The target was a trypsin-like serine protease from Azospirillum, and the binder was a nanobody.

Target sequence: MSRQTGKRIVDLVRRTAIGSAVLAGVGACALNGTFEAPSAMPTLAPMLERVLPGVVSIAASGQFSAEEMALIRDPEFRAMLGLPKRMGPEEGRFLVQGSGIVIDALSGSILTTRHLVDGADEITVTLKDARSLPGRIVGTDAAGDIAVIQVEARDLAAVPLGNSDDLRVGDFVVAIGNPFGLAQTATLGIVSGLGARNPTEPDGSFIQTDASINPGNSGGALVTLRGELVGVNDSLIGSSVSNSGIGFAIPIARANRSIDRLLRRNVTRP

Starting nanobody: QVQLVESGGGLVQVGGSLRLSCVVSGSISTNSKMGWYRQAPGKRREMVADIPYDGYTNYAGSVKGRFTISRDNAKKTSYLQMNNVKPEDTGVYYCRLNSYGDYWGQGTQVTVSS

Structure prediction before any mutation:
């Protein structure tokens, strides 16, 4: 039998096997070579694995103001709330929990909302790897509801920046938080609105979404399906415009202007 | 102050290649995104390519497979390798840095001659 006849038989068997495997649908894993793994699009898990290390838990505590303390001490106010007549030793301090975003892994810079850290004298940052770190306020922007916190740590992971100016109504977004440092949250939605001015928010611009935004993920990340940061979740904005299934985020472009101003002030020291 | 300086623009023949560079002076964050945009006369500025700090890329459909973006974080530099250029690639190319702020370069002219 000639070599040429043997090659023809082998080639025919290869071509037939490829065609038959297509029809059977169960053949070799190389069936058509066009089968793509479902994990490319059916799940957000690979993207979230890259992003979640950059979303931290923030616990902020401080003393109540003299005005707040006077109210808390008021016997009628305490009776209305069912509280003991005598204050306990811990009733003079508040504790607020929420989320933050690592924006620079080298400097240890963390972005969050100002309302989360306002009035705090103690800030604890808890990472996905369970490290618990003291945080220091670098600065706040009250008008923008933005704060920058600093931690000293190695092996931080930053959430990559996206462009919030490129967002369109209907774009997919994921709201990410890390309340309490134990369980990370991720909620999927779309951009349901983009505002140049919100009557309840004086700086104007916002991202409206049906991704669930709540106090736990407030200060956390709003990301694209690629895991790029487009917003800072802000549960305070939603509290002034109550509507079921509507959440708000600060566009990252707006937050970055606040960050830039805050960092310039710190650079000018002699 | 963050400043962006583009270089490498000029005249290139259809089907040729050109490499643009953008050097950043000042601080950049580790979550920064670098990008290239272009504007032809009478058209809107459009995205060409972008690259985050950790190295994956995004391209406009019109340049995918022909252009390659890269960055060198140690040199604070982004590159746009333009291969198989077409007349519609003519325009002013702008470097963009999204970091602690949103920064743009002055632009560099690319002209594709037929």
């Amino acid at each position: 039998m000639s070599r040429q006849t043997g090659k023809r038989i082998v080639d025919l068997v290869r071509r037939t096997a490829i065609g038959s495997a297509v029809l059977a649908g169960v053949g070799a894993c190389a069936l058509n070579g066009t089968f793509e793994a479902p994990s490319a699009m059916p799940t957000l898990a690979p993207m979230l694995e890259r992003v979640l290390p950059g979303v931290v838990s923030i616990a902020a505590s401080g003393q109540f103001s003299a005005e707040e303390m006077a109210l808390i001490r008021d016997p009628e106010f305490r009776a209305m709330l069912g509280l003991p007549k005598r204050m306990g030793p811990e009733e003079g301090r508040f504790l607020v929990q929420g989320s933050g975003i690592v924006i620079d892994a080298l400097s240890g810079s963390i972005l969050t909302t100002r309302h989360l850290v306002d009035g705090a004298d103690e800030i604890t940052v808890t990472l996905k790897d369970a490290r618990s770190l003291p945080g220091r306020i670098v600065g706040t922007d009250a008008a923008g509801d933005i704060a920058v916190i600093q931690v000293e740590a190695r092996d931080l992971a930053a959430v990559p920046l996206g462009n919030s100016d490129d967002l369109r109504v209907g774009d997919f977004v994921v709201a990410i938080g890390n309340p309490f440092g134990l369980a990370q949250t991720a909620t999927l939605g779309i951009v349901s609105g983009l505002g140049a001015r919100n009557p309840t928010e004086p700086d104007g611009s916002f991202i409206q979404t049906d991704a669930s935004i709540n106090p736990g993920n407030s200060g956390g990340a709003l990301v694209t399906l690629r895991g790029e940061l487009v917003g800072v979740n802000d549960s305070l904005i939603g509290s002034s415009v109550s509507n079921s299934g509507i959440g708000f985020a600060i566009p990252i472009a707006r937050a970055n202007r606040s960050i830039d101003r805050l960092l310039r002030r710190n650079v000018t020291r002699p | 102050q963050v400043q962006l300086v583009e270089s490498g623009g000029g005249l290139v023949q259809v089907g040729g290649s050109l490499r643009l560079s953008c050097v950043v002076s000042g601080s950049i964050s580790t979550n920064s995104k670098m990008g290239w945009y272009r504007q032809a006369p009478g058209k809107r500025r459009e995205m060409v390519a972008d690259i985050p700090y950790d190295g994956y890329t995004n391209y406009a459909g019109s340049v995918k497979g022909r252009f390659t973006i890269s960055r060198d974080n140690a040199k604070k530099t982004s590159y746009l390798q333009m291969n198989n250029v077409k007349p519609e690639d003519t325009g002013v190319y702008y470097c963009r840095l999204n970091s602690y702020g949103d920064y743009w370069g002055q632009g560099t002219q690319v002209t594709v001659s037929s």

The site included the target's stretches I103 to L106 and V159 to N163, the charged R226 and E228, and a helix carrying N256, D260 and L263. Numbering is sequential along each chain and follows no antibody scheme. All structures and outcomes here were computed rather than measured, so real binding may differ. Each variant was compared with the template, the best design up to that point.

## Variant 1: position 31

The first swap was N to Q at position 31, in CDR1. N31 hydrogen-bonded to the target backbone at I103, V159 and L161. The variant ranked far lower and could not be placed confidently on the target. Glutamine's extra carbon probably pushed the amide beyond its backbone partners.

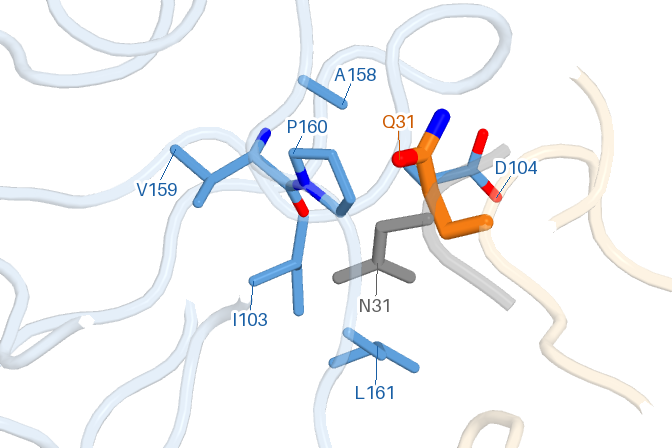
N (gray) to Q (orange) at position 31, with target I103, V159, P160 and L161 in blue. Only one of the repeated predictions is pictured each time, with dashes for its possible hydrogen bonds; the description keeps to bonds found in a majority of the models.

## Variant 2: position 103

In CDR3, Y to F at position 103 altered a residue hydrogen-bonded to target D260. This was predicted to be harmless but no improvement, so tyrosine stayed. Phenylalanine made no lasting contact, suggesting that the bond contributed little.

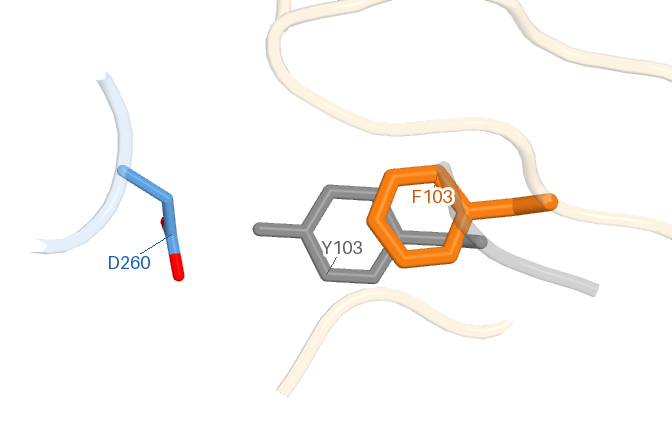
Y to F at position 103, with target D260.

## Variant 3: position 98

N to L at position 98 replaced a CDR3 residue that touched target L161 and hydrogen-bonded to N163 and the G162 backbone. The variant came out ahead in the prediction and became the template. Leucine lay against all three, perhaps sparing the cost of stripping water from a polar amide.

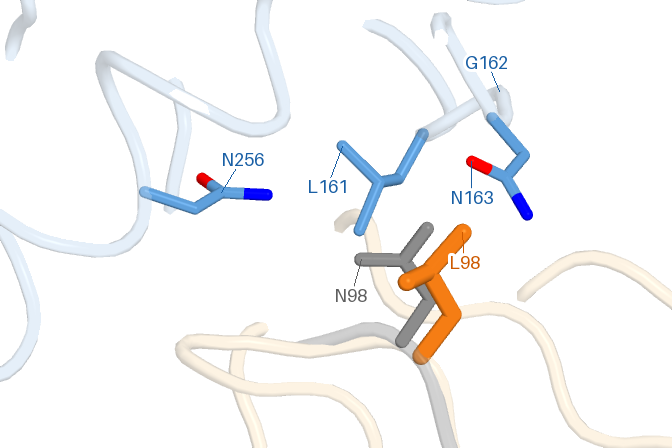
N to L at position 98, with target L161, G162 and N163.

## Variant 4: positions 50 and 103

Two swaps came together: D to Q at position 50, in CDR2, and Y to N at position 103. In the template, D50 formed a salt bridge with target R226, while Y103 had no stable partner. The pair ranked far lower, with no reliable binding arrangement. Losing the negative charge was a plausible cause, though neither swap was tested alone.

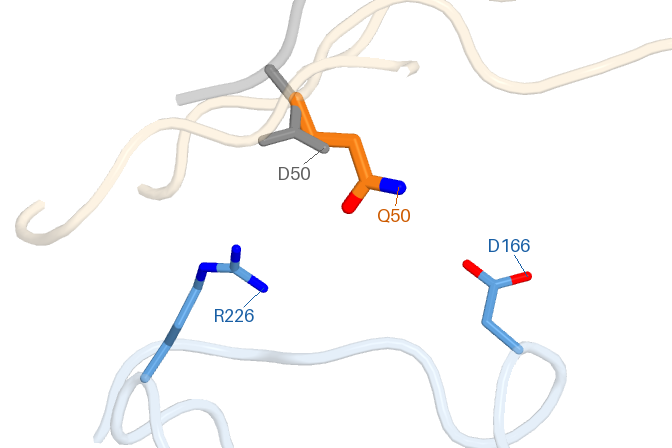
D to Q at position 50, with target D166 and R226.

## Variant 5: position 29

S to R at position 29 lengthened a CDR1 residue that only grazed target I103 and D104. The swap was expected to help and was carried forward. Arginine rested against target D104 and hydrogen-bonded to N256, so its reach probably tied CDR1 to the helix.

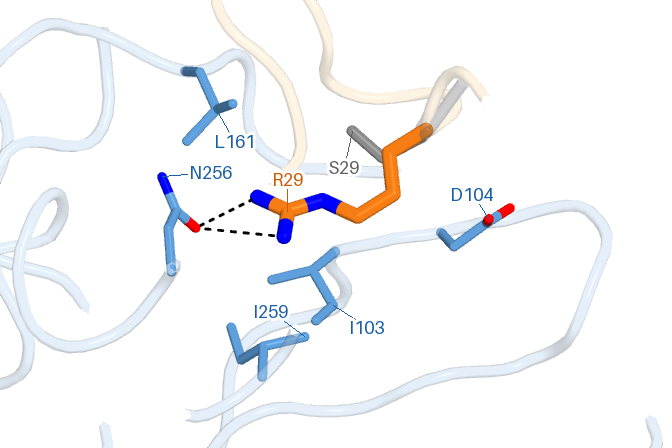
S to R at position 29, with target I103, D104 and N256.

## Variant 6: positions 30 and 52

This variant combined T to H at position 30, in CDR1, with P to L at position 52, in CDR2. T30 hydrogen-bonded to target D104 and A105 and touched L106, while P52 brushed target P160. The pair ranked higher, and both entered the template.

Histidine lay along target D104 to L106, hydrogen-bonding through its side chain and backbone. Leucine covered target P160, R226 and E228, and binder D54 gained a salt bridge with target R50. Fuller packing probably helped, but the credit could not be divided between the swaps.

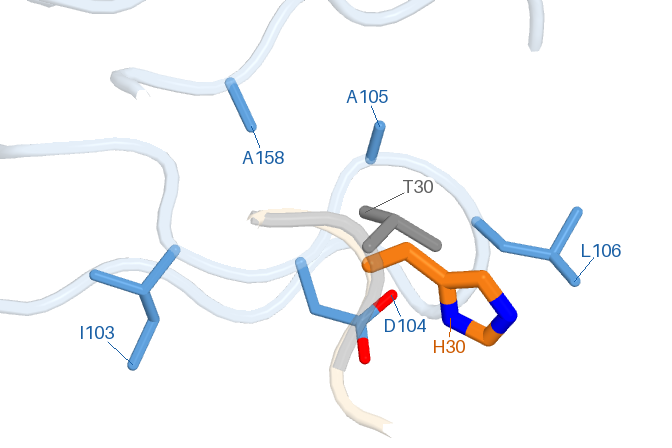
T to H at position 30, with target D104, A105 and L106.

## Variant 7: position 56

Y to T at position 56 replaced a CDR2 ring that leaned on target R50 and R226. It came out behind in the prediction. Threonine hydrogen-bonded to R50 but no longer reached R226, suggesting that a broad aromatic face suited these arginines better.

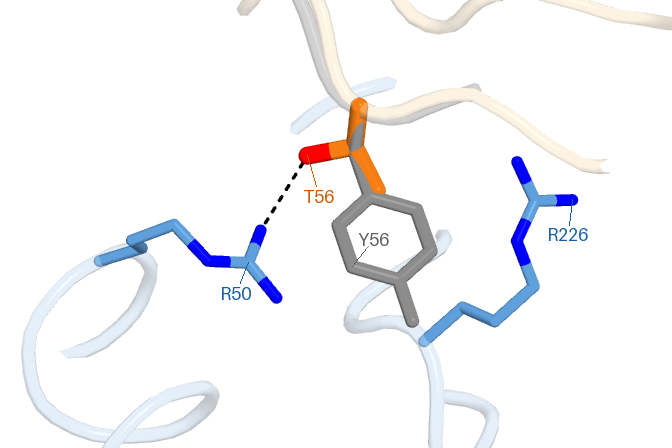
Y to T at position 56, with target R50 and R226.

## Variant 8: position 50

D to E at position 50 extended the acid paired with target R226. The swap was predicted to be harmful. Glutamate kept the salt bridge but sat near target E228, where like charges may have repelled.

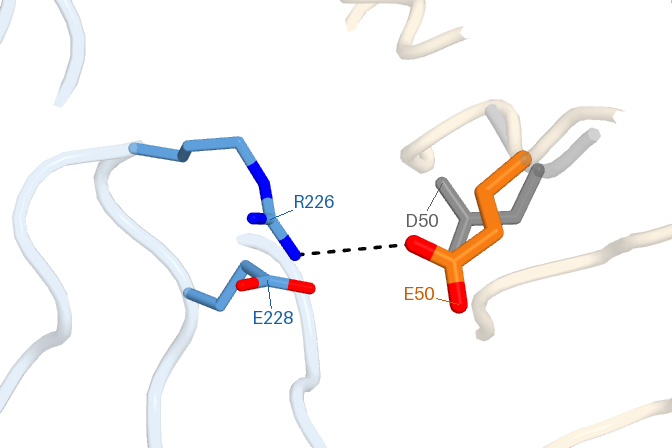
D to E at position 50, with target R226 and E228.

## Variant 9: position 32

S to Y at position 32 enlarged a CDR1 residue that skimmed target L161. The variant ranked about level and was not kept. Tyrosine found no consistent partner, so this position seemed peripheral.

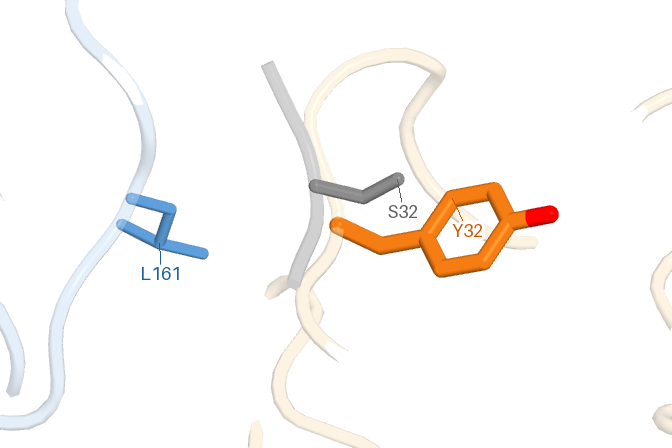
S to Y at position 32, with target L161.

## Variant 10: positions 30 and 52

H to T at position 30 accompanied L to G at position 52. H30 had lain along target D104 to L106, and L52 against target P160, R226 and E228. The pair came out far behind in the prediction. Threonine recovered its earlier contacts, glycine held none, and binder D54 lost its salt bridge. An emptied space at position 52 probably contributed, though the swaps were not separated.

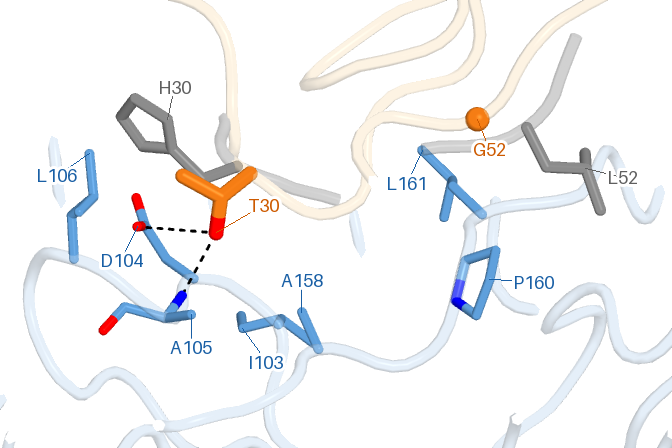
H to T at position 30 and L to G at position 52, with target D104, L106 and P160.

## Variant 11: position 52

L to E at position 52 put a charge where leucine met target P160, R226 and E228. This was expected to hurt greatly. Glutamate formed a salt bridge with target R50 but lay close to E228. Repulsion and reduced nonpolar packing likely outweighed the new bridge.

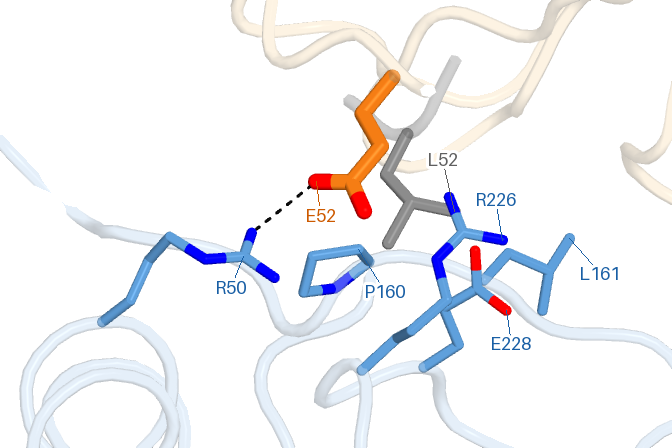
L to E at position 52, with target R50, P160, R226 and E228.

## Variant 12: position 50

D to G at position 50 removed the side chain that paired with target R226. The variant ranked lower. The nanobody settled in a different orientation, with glycine just brushing target L106, so the salt bridge may have helped position it.

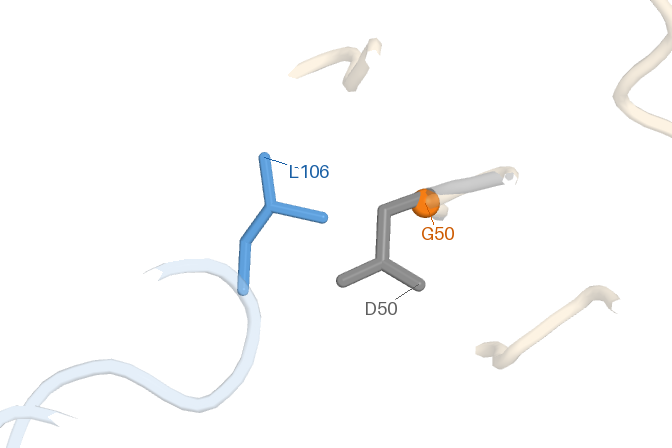
D to G at position 50, with target L106 and the old binder laid onto the new pose.

## Variant 13: position 29

R to S at position 29 restored the starting residue where arginine contacted target I103, D104 and N256. The reversal was predicted to be harmful. Serine only grazed target L161, and binder H30 and N31 lost hydrogen bonds, suggesting that arginine also steadied its neighbours.

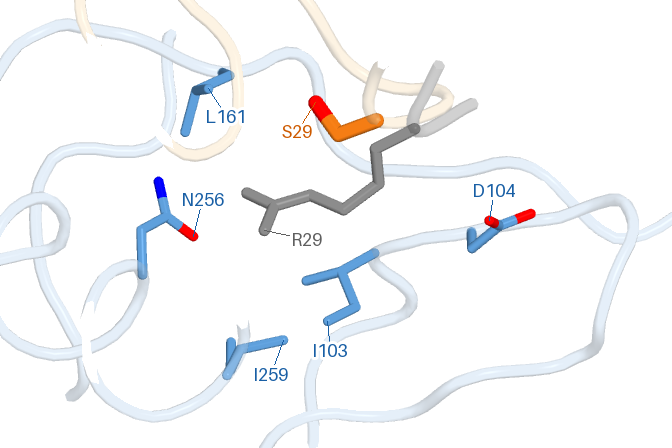
R to S at position 29, with target I103, D104, L161 and N256.

## Variant 14: position 54

In CDR2, D to W at position 54 replaced an acid that paired with target R50 and touched P160. It came out behind in the prediction. Tryptophan spread over target R50, V51 and P160, but that packing apparently did not make up for the lost salt bridge and some lost CDR1 contacts.

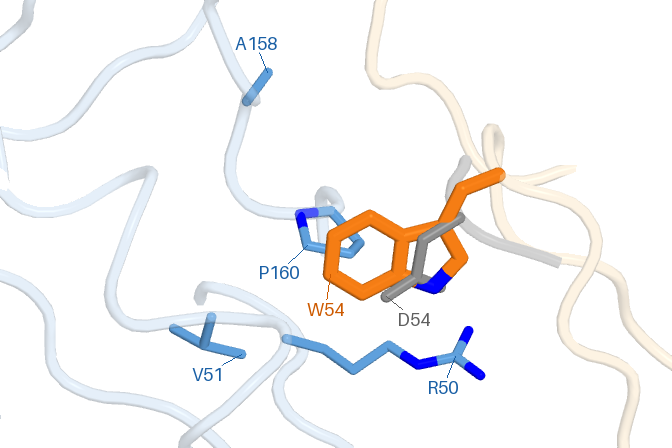
D to W at position 54, with target R50, V51 and P160.

## Variant 15: position 30

H to K at position 30 changed the residue that hydrogen-bonded to target D104 and A105 and touched L106. The variant ranked far lower. Lysine merely rested on D104, with no salt bridge despite their opposite charges. Its long, flexible chain probably could not support the close hydrogen bonding that histidine and threonine allowed.

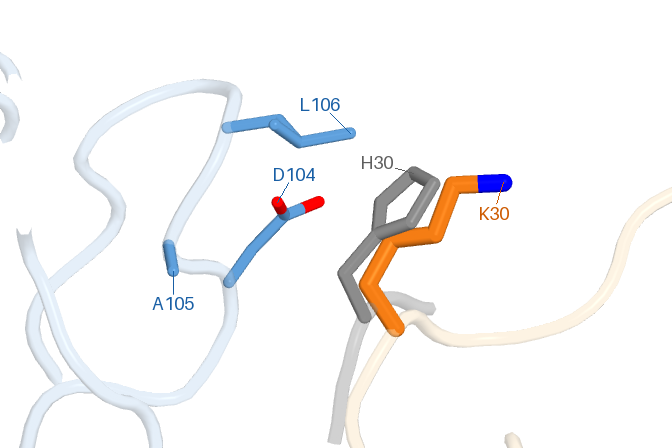
H to K at position 30, with target D104, A105 and L106.

## Variant 16: position 52

L to I at position 52 moved a methyl branch in the side chain facing target P160, R226 and E228. The swap was predicted to be very harmful. Isoleucine reached only P160, and binder R29 lost contacts too. Shape seemed to matter here as well as hydrophobicity.

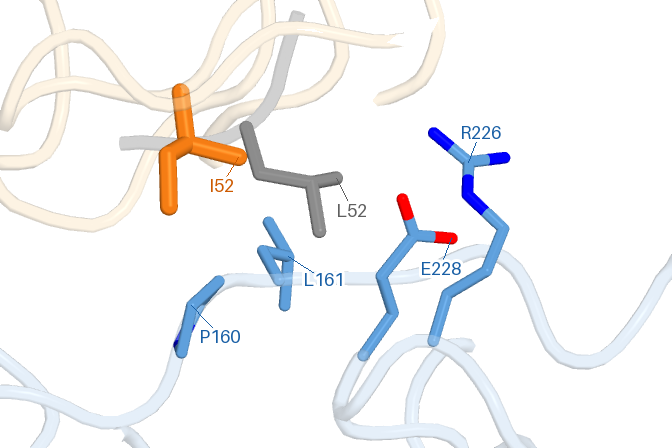
L to I at position 52, with target P160, R226 and E228.

## Variant 17: position 98

L to G at position 98 removed the side chain lying on target L161, G162 and N163. The variant came out about even in the prediction, and leucine stayed. Glycine made only faint contact with L161 and N163. The earlier gain here may therefore have owed more to removing asparagine than to leucine's packing, although the template had since changed.

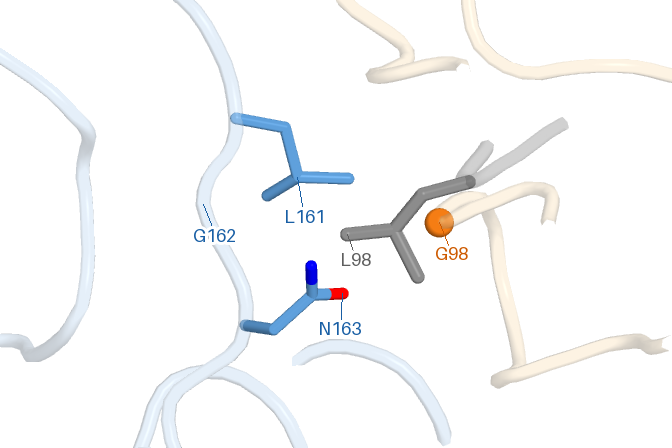
L to G at position 98, with target L161, G162 and N163.

## The resulting design

The best design was variant 6, which ranked far higher than the start and had a confidently predicted interface. It carried S to R at position 29, T to H at position 30, P to L at position 52 and N to L at position 98.

Final nanobody: QVQLVESGGGLVQVGGSLRLSCVVSGSIRHNSKMGWYRQAPGKRREMVADILYDGYTNYAGSVKGRFTISRDNAKKTSYLQMNNVKPEDTGVYYCRLLSYGDYWGQGTQVTVSS

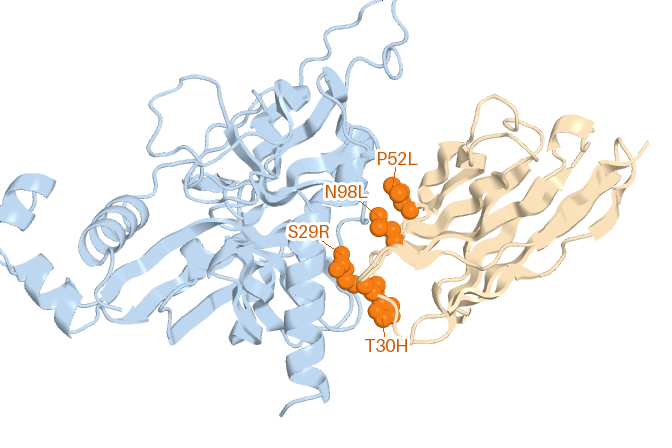
The final complex, with the target pale blue, the binder pale orange and the changed side chains as orange spheres.

## What this target wanted

The predictions favored an interface carried by CDR1 and CDR2. In CDR1, they preferred a long arginine at position 29 reaching target N256, histidine at 30 along target D104 to L106, and asparagine's short amide at 31 bonding to the target backbone. In CDR2, they favored aspartates at 50 and 54, paired with target R226 and R50 respectively, an aromatic ring at 56 against both arginines, and leucine at 52 spanning target P160, R226 and E228.

Binder positions 32, 98 and 103 appeared more tolerant, although leucine ranked above asparagine at 98. The predictions argued against lengthening the binder's side chains at 31 or 50, shrinking those at 29 or 56, placing lysine at 30, giving up either aspartate, or changing the charge or branching at 52.